User: A tyrosine sits on a helix of nucleoside 2-deoxyribosyltransferase, amid the site facing this helical minibinder.
The target is: MQAPLVYLAGFDVFRPDAIEYGRYLKALCAAHGLEGLYPFDSEVTPGQTLHETARQIYAMNVAMIQRCSAVLANLNVFRGLEPDSGTAFEVGMAVALNKPVWVYFEPVASLRELVVHDDNGLDRNGFTVEDFELPRNLMLACSWAGTSSTVELGAEALAKYLSERV
The starting binder is: MEEKRKKARKIRRKLVKNGLFLKLFREILKEGGNDKEFAELILFILRNPDKFEEIFLNLDGSEEDKEKVVKKVIKIFKEEKEKEKNN

Computed backbone of the complex, before any changes:
Amino acid sequence: MQAPLVYLAGFDVFRPDAIEYGRYLKALCAAHGLEGLYPFDSEVTPGQTLHETARQIYAMNVAMIQRCSAVLANLNVFRGLEPDSGTAFEVGMAVALNKPVWVYFEPVASLRELVVHDDNGLDRNGFTVEDFELPRNLMLACSWAGTSSTVELGAEALAKYLSERV
Amino acid sequence: MEEKRKKARKIRRKLVKNGLFLKLFREILKEGGNDKEFAELILFILRNPDKFEEIFLNLDGSEEDKEKVVKKVIKIFKEEKEKEKNN
């Protein structure tokens, strides 16, 4: 019996303790009968330029997404008021490949709770702050299979979700 | 059966709220354990809520108390694992 492969998407790879945290995330998956695929697990070829290394990492992460049964994605805000752009890209790719995406983030009722806006719903640069009563941009919020408030709850919920589909 | 599941859910909430999953993982590794042992520990806690209910209900949220609780939980787990080996 093979555990479902779960691609672990998120800005967690930029943590000061990213290697230890990656091991933690994989152990958390294992506790729920899942096998985690973590972006920093792949070996890069030594002696490459920075651009060659970036292309290799991209290719290896795409291959992991293609292999996985599901994605568990960290959609907490990162370096601003939006999720990590790389993670958002990976969610879109997984959805297009018909793979379920389970996301986790600190709960908010809507984007209007995160983004400062005036009485006309405009941000400080005059752009409309969307008002769909969704906690993230509609392309993410309309595409995910489910949400949890933390990665620990997300791993458990995704495991249950996958067991019910099989 | 229903009471046991309710206790396990309460314990899980406490583990999440106080960041204890990661602390337990770190302590297992510090003591020479591995990822499999961490998975076994988590399952043990959730399947045996009666052994842990009082410990987690009395948790006061301080970092000192969290450290004490983490070590106590791992001690109970290792003692029960040793008992199973000898049976």
């Amino acid at each position: 019996m093979q555990a479902p492969l779960v691609y672990l998407a998120g800005f967690d790879v930029f943590r000061p303790d990213a290697i230890e945290y990656g091991r933690y995330l994989k152990a958390l998956c294992a506790a729920h009968g899942l096998e985690g695929l973590y972006p920093f697990d792949s070996e890069v070829t030594p002696g490459q330029t920075l651009h060659e290394t970036a292309r290799q990492i991209y290719a290896m992460n795409v291959a992991m997404i293609q292999r996985c049964s599901a994605v568990l994605a960290n959609l907490n805000v990162f370096r601003g008021l939006e999720p990590d752009s790389g993670t958002a890209f990976e969610v879109g790719m997984a959805v297009a490949l018909n793979k379920p995406v389970w996301v986790y983030f600190e709960p908010v009722a809507s984007l209007r709770e995160l983004v400062v806006h005036d009485d006309n719903g405009l941000d400080r640069n005059g752009f409309t702050v969307e008002d769909f009563e969704l906690p993230r941009n509609l392309m993410l919020a309309c595409s995910w299979a489910g949400t949890s408030s933390t990665v620990e709850l997300g791993a458990e919920a995704l495991a249950k979700y996958l067991s019910e589909r099989v | 059966m229903e009471e046991k599941r309710k206790k396990a859910r309460k314990i899980r909430r406490k583990l999440v709220k106080n960041g204890l999953f990661l602390k337990l993982f770190r302590e297992i590794l510090k003591e020479g354990g591995n990822d499999k042992e961490f998975a076994e520990l988590i399952l043990f806690i959730l399947r045996n809520p009666d052994k842990f209910e009082e410990i987690f209900l009395n948790l006061d949220g301080s970092e000192e108390d969290k450290e004490k609780v983490v070590k106590k939980v791992i001690k109970i787990f290792k003692e029960e694992k040793e008992k199973e080996k000898n049976n």
How do substitutions in the binder fare here?

Advisor: That tyrosine is the target's Y24. All structures and binding outcomes here come from computation, with nothing measured experimentally.

User: The binder's L43, in helix 3, grazes the target's A31. With L to A at position 43, is binding tightened or loosened?

Advisor: Seemingly neither, as modelled. Alanine makes no lasting contact, so the leucine probably contributes little. The starting design stays.

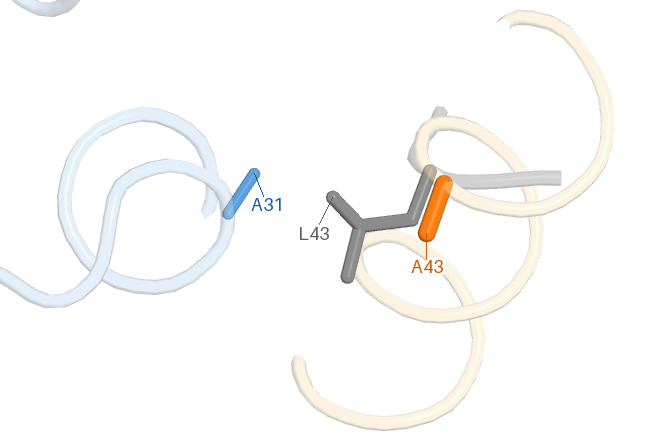
L to A at position 43 near the target's A31, with the old side chain gray, the new one orange and target residues blue. In every panel, a dashed line is a polar contact in that particular model; some don't hold up in repeat predictions, and the text doesn't count them.

User: Is L to R at the same position likely to gain or lose affinity?

Advisor: It is predicted to gain, becoming the best design so far. Arginine hydrogen bonds to the backbone of the target's A31, which neither leucine's nor alanine's side chain can do, and that may explain the gain.

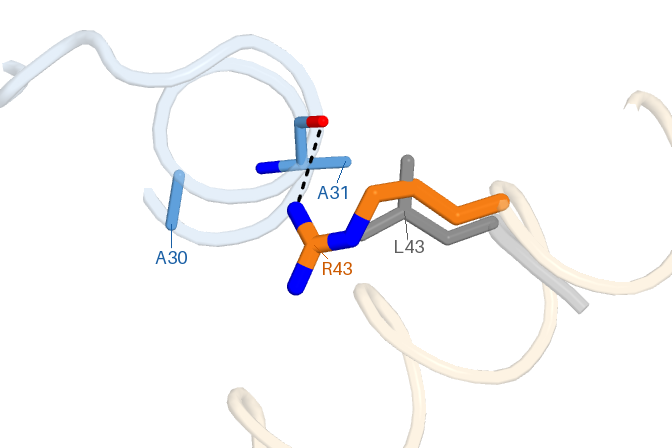
L to R at position 43, with the target's A30 and A31.

User: D35 in binder helix 3 forms a salt bridge with the target's R23 and rests against A27. What is the impact of D to Y at position 35?

Advisor: Predicted binding strength decreases, so aspartate stays. Tyrosine lies against the target's A27 and A30, but that apparently cannot make up for the lost charge pair.

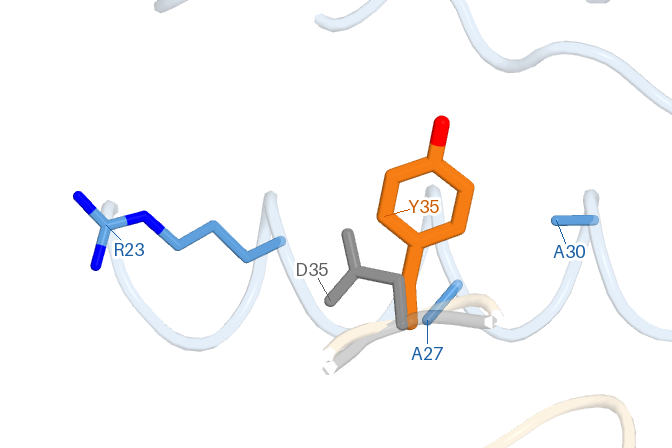
D to Y at position 35, with the target's R23, A27 and A30.

User: R26 in binder helix 2 forms salt bridges with the target's D17 and E20, close to the like-charged R15. The binder's A39, in helix 3, touches the target's A31. What happens with R to E at position 26 plus A to L at position 39?

Advisor: Predicted binding gets much weaker, and neither is kept. The mutant has no reliable placement on the target. Glutamate may repel the acidic pair, or leucine may crowd the interface; this mutant cannot separate the two.

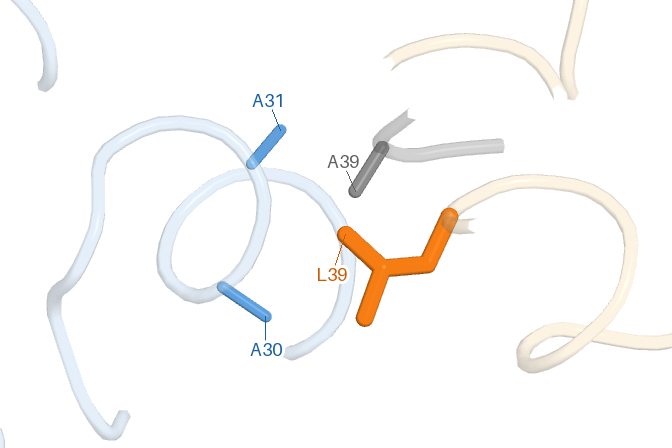
A to L at position 39, with the target's A30 and A31.

User: L59, in a binder loop, has no lasting contact with the target. Does L to S at position 59 tighten or loosen binding?

Advisor: Neither, by the look of the prediction, and leucine stays. The binder's R43 now leans on the target's A31, but the serine itself remains off the interface, which probably explains the small effect.

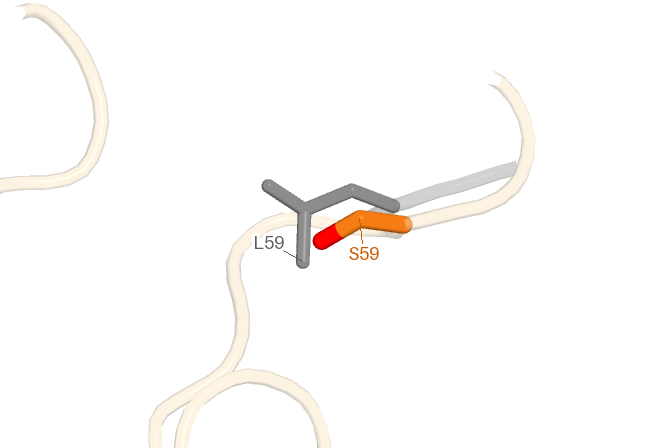
L to S at position 59, with no target residue near enough to draw.

User: F25 in binder helix 2 lies against the target's R23, Y24 and A27. Would F to Y at position 25 gain or lose affinity?

Advisor: Predicted affinity holds, and phenylalanine stays. Tyrosine touches the same residues, suggesting that the ring does the work and the hydroxyl adds little.

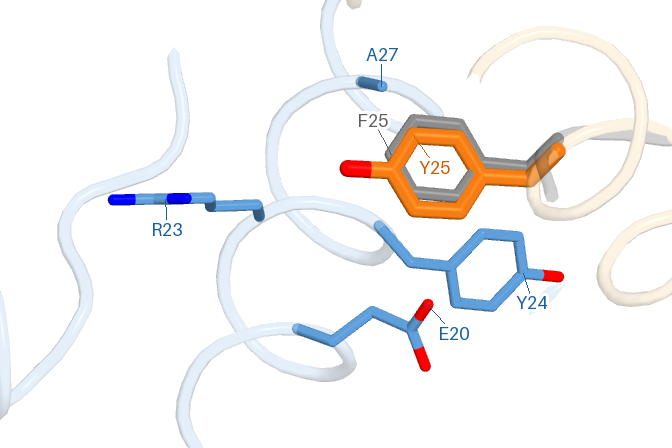
F to Y at position 25, with the target's E20, R23, Y24 and A27.

User: F38 in binder helix 3 also meets the target's Y24 and A27. How does F to M at position 38 affect binding strength?

Advisor: It decreases in the prediction, so phenylalanine stays. The bound arrangement becomes uncertain; perhaps a flexible chain cannot replace a broad, rigid ring.

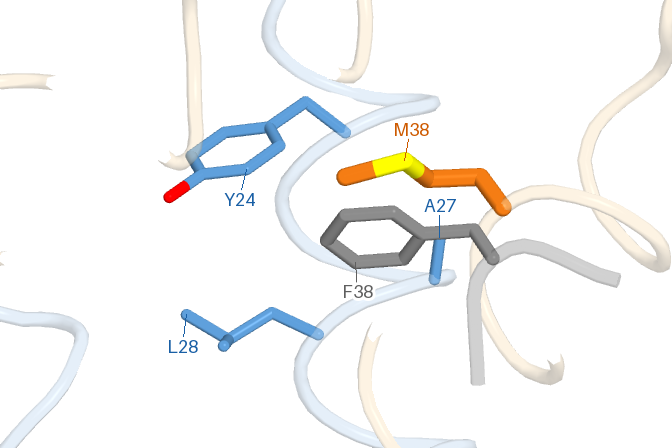
F to M at position 38, with the target's Y24, A27 and L28.

User: L22 in binder helix 2 touches the target's Y21 and Y24. What if we combine L to Y at position 22 with F to A at position 25, the ring over R23, Y24 and A27?

Advisor: Modelled binding gets far weaker, and both are dropped. No dependable complex emerges. Alanine could leave a hollow beside the target's Y24, and tyrosine could be too bulky, but neither can be blamed alone.

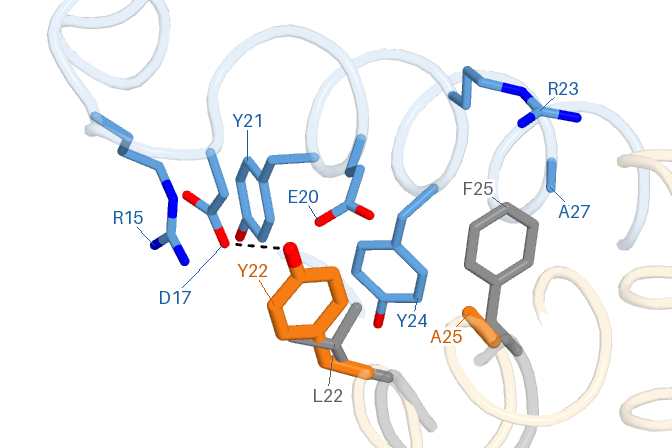
L to Y at position 22 and F to A at position 25, with target residues including Y21, R23, Y24 and A27.

User: Back to the binder's R26, paired with the target's D17 and E20. Does R to I at position 26 tighten or loosen binding?

Advisor: It is predicted to loosen greatly, so arginine stays. The mutant finds no convincing fit. Like glutamate, isoleucine offers the acidic pair no positive charge, and here losing arginine is enough by itself.

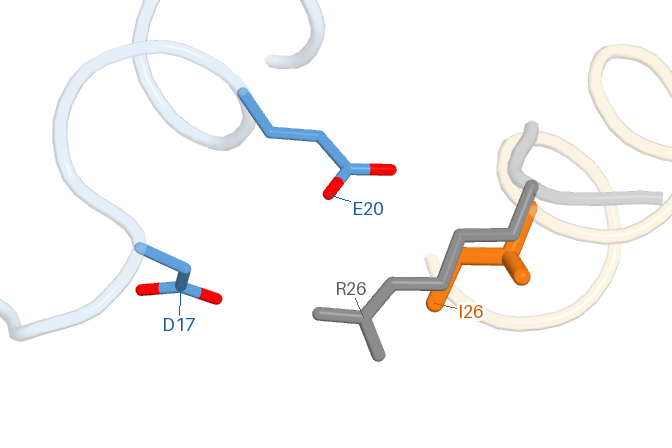
R to I at position 26, with the target's D17 and E20.

User: The binder's D35 still pairs with the target's R23 and touches A27. Is D to E at position 35 likely to gain or lose affinity?

Advisor: A gain is expected, making this the best design so far. Glutamate keeps both contacts and, unlike tyrosine, the negative charge. Its extra length may ease the salt bridge geometry, though the contacts alone do not show why it is better.

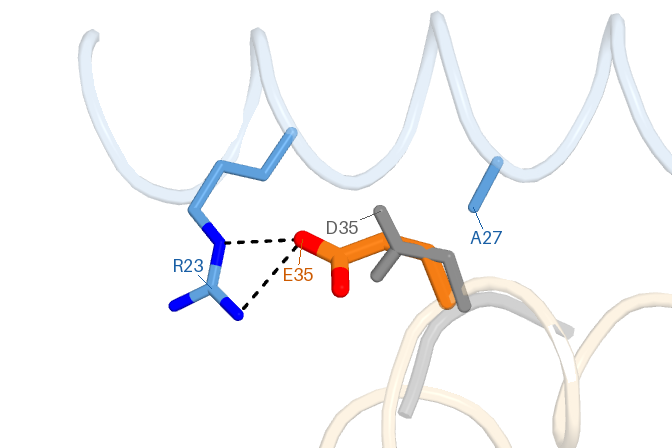
D to E at position 35, with the target's R23 and A27.

User: L29 in binder helix 2 only brushes the target's R23. What is the impact of L to I at position 29?

Advisor: Computed binding strength is essentially unaffected, and leucine stays. Isoleucine makes the same glancing contact, so side chain shape seems to matter little here.

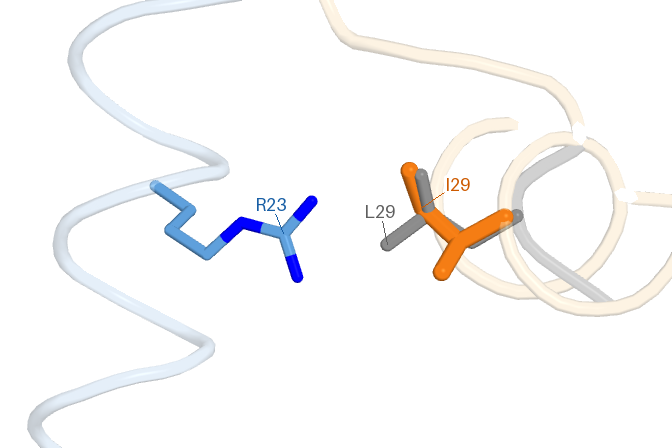
L to I at position 29, with the target's R23.

User: R12 in binder helix 1 lies along the target's L153 and E156, forming a salt bridge with the latter. What happens with R to S at position 12?

Advisor: Predicted binding improves, and this becomes the best design so far. Serine hydrogen bonds to E156. Elsewhere, the binder's R43 settles against the target's A31, and the binder's R5 nears the target's like-charged K160. A compact side chain may seat the helix better, but the contacts give no clear explanation.

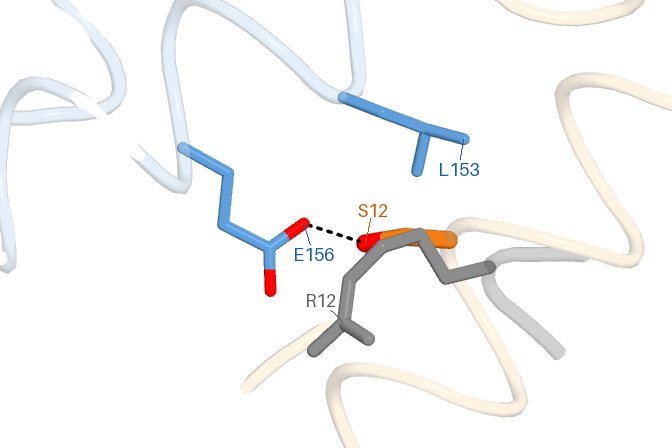
R to S at position 12, with the target's L153 and E156.

User: Return to the binder's F38, against the target's Y24 and A27. Does F to L at position 38 tighten or loosen binding?

Advisor: It loosens sharply in the prediction, so phenylalanine stays. Leucine still touches both residues, but the binder's S12 loses its hydrogen bond to E156 and its F21 leaves the target's L28. The binder's V16 gains contact with E152, and its R5 moves away from K160. Taken with methionine, this suggests that the ring helps position the whole binder.

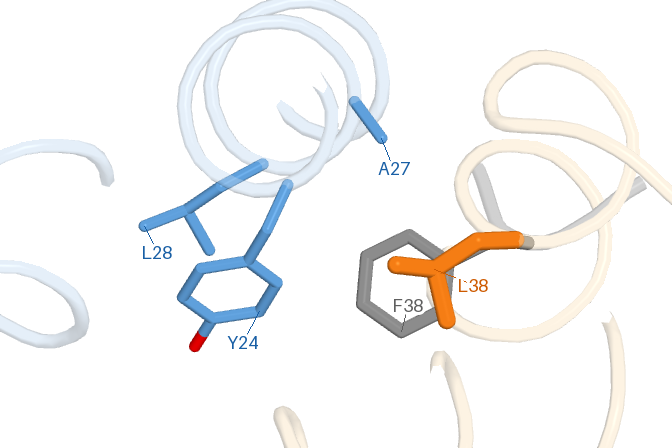
F to L at position 38, with the target's Y24, A27 and L28.

User: In the best design so far, L22 rests on the target's Y24. Would L to I at position 22 gain or lose affinity?

Advisor: Probably neither; modelled affinity holds, and leucine stays. Isoleucine touches the target's Y21 as well as Y24, and a similarly sized hydrophobic group seems to serve equally well.

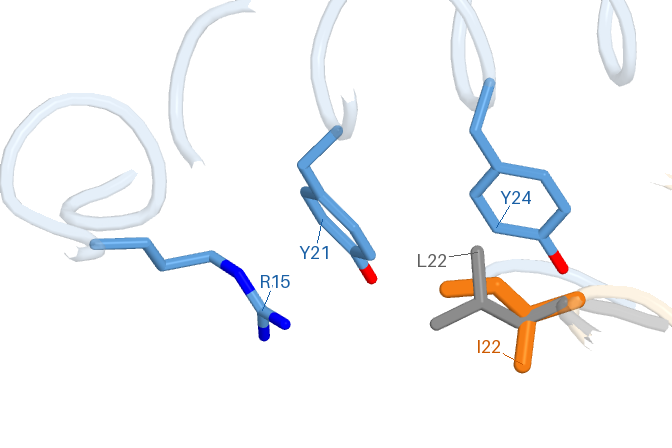
L to I at position 22, with the target's R15, Y21 and Y24.

User: V16 in binder helix 1 meets the target's T150 and L153, while N87, at the binder's tail, has no stable contact. What is the impact of V to A at position 16 plus N to Q at position 87?

Advisor: Predicted binding strength increases, and both are kept. Alanine retains valine's contacts, and glutamine stays off the target. The binder's R13 now touches L153, and its R5 no longer sits near K160. A smaller residue might let helix 1 approach more closely, but neither substitution is assessed alone.

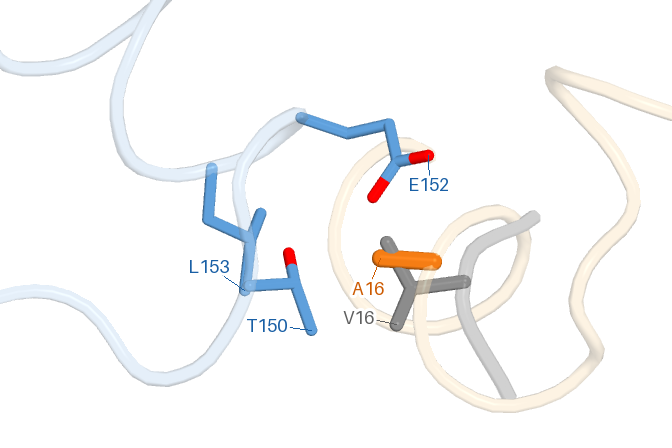
V to A at position 16, with the target's T150, E152 and L153.

User: Which design is best overall?

Advisor: That last mutant, carrying S12, A16, E35, R43 and Q87. It is predicted to bind far better than the start, with a confidently modelled interface.
Its sequence is: MEEKRKKARKISRKLAKNGLFLKLFREILKEGGNEKEFAELIRFILRNPDKFEEIFLNLDGSEEDKEKVVKKVIKIFKEEKEKEKNQ

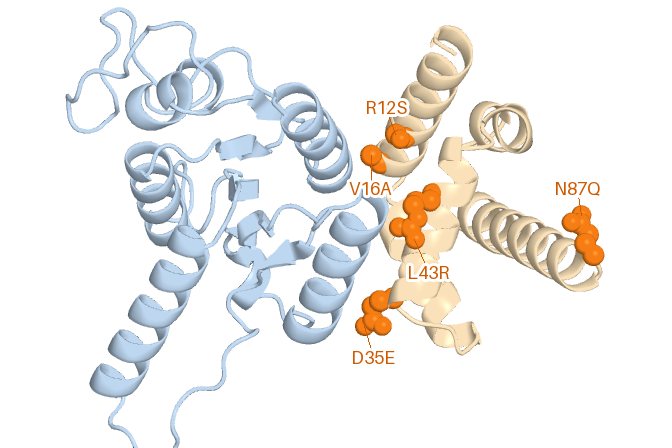
The final complex, with the target pale blue, the binder pale orange and side chains that differ from the start as orange spheres.

User: What does this target want from a binder?

Advisor: The predictions favor a hydrophobic cluster around the target's Y24, formed by binder positions 21, 22, 25 and 38. They prefer phenylalanine at 38, and accept phenylalanine or tyrosine at 25 and leucine or isoleucine at 22. F21 is never varied.

Around that cluster, they favor arginine at 26 for the target's D17 and E20, glutamate at 35 for its R23, and arginine at 43 for the backbone around A30 and A31. In helix 1, they favor serine at 12 facing the target's E156 and, less certainly, alanine at 16 against T150 and L153.

They argue against removing the charge at 26 or 35, replacing the ring at 38 with methionine or leucine, and combining tyrosine at 22 with alanine at 25.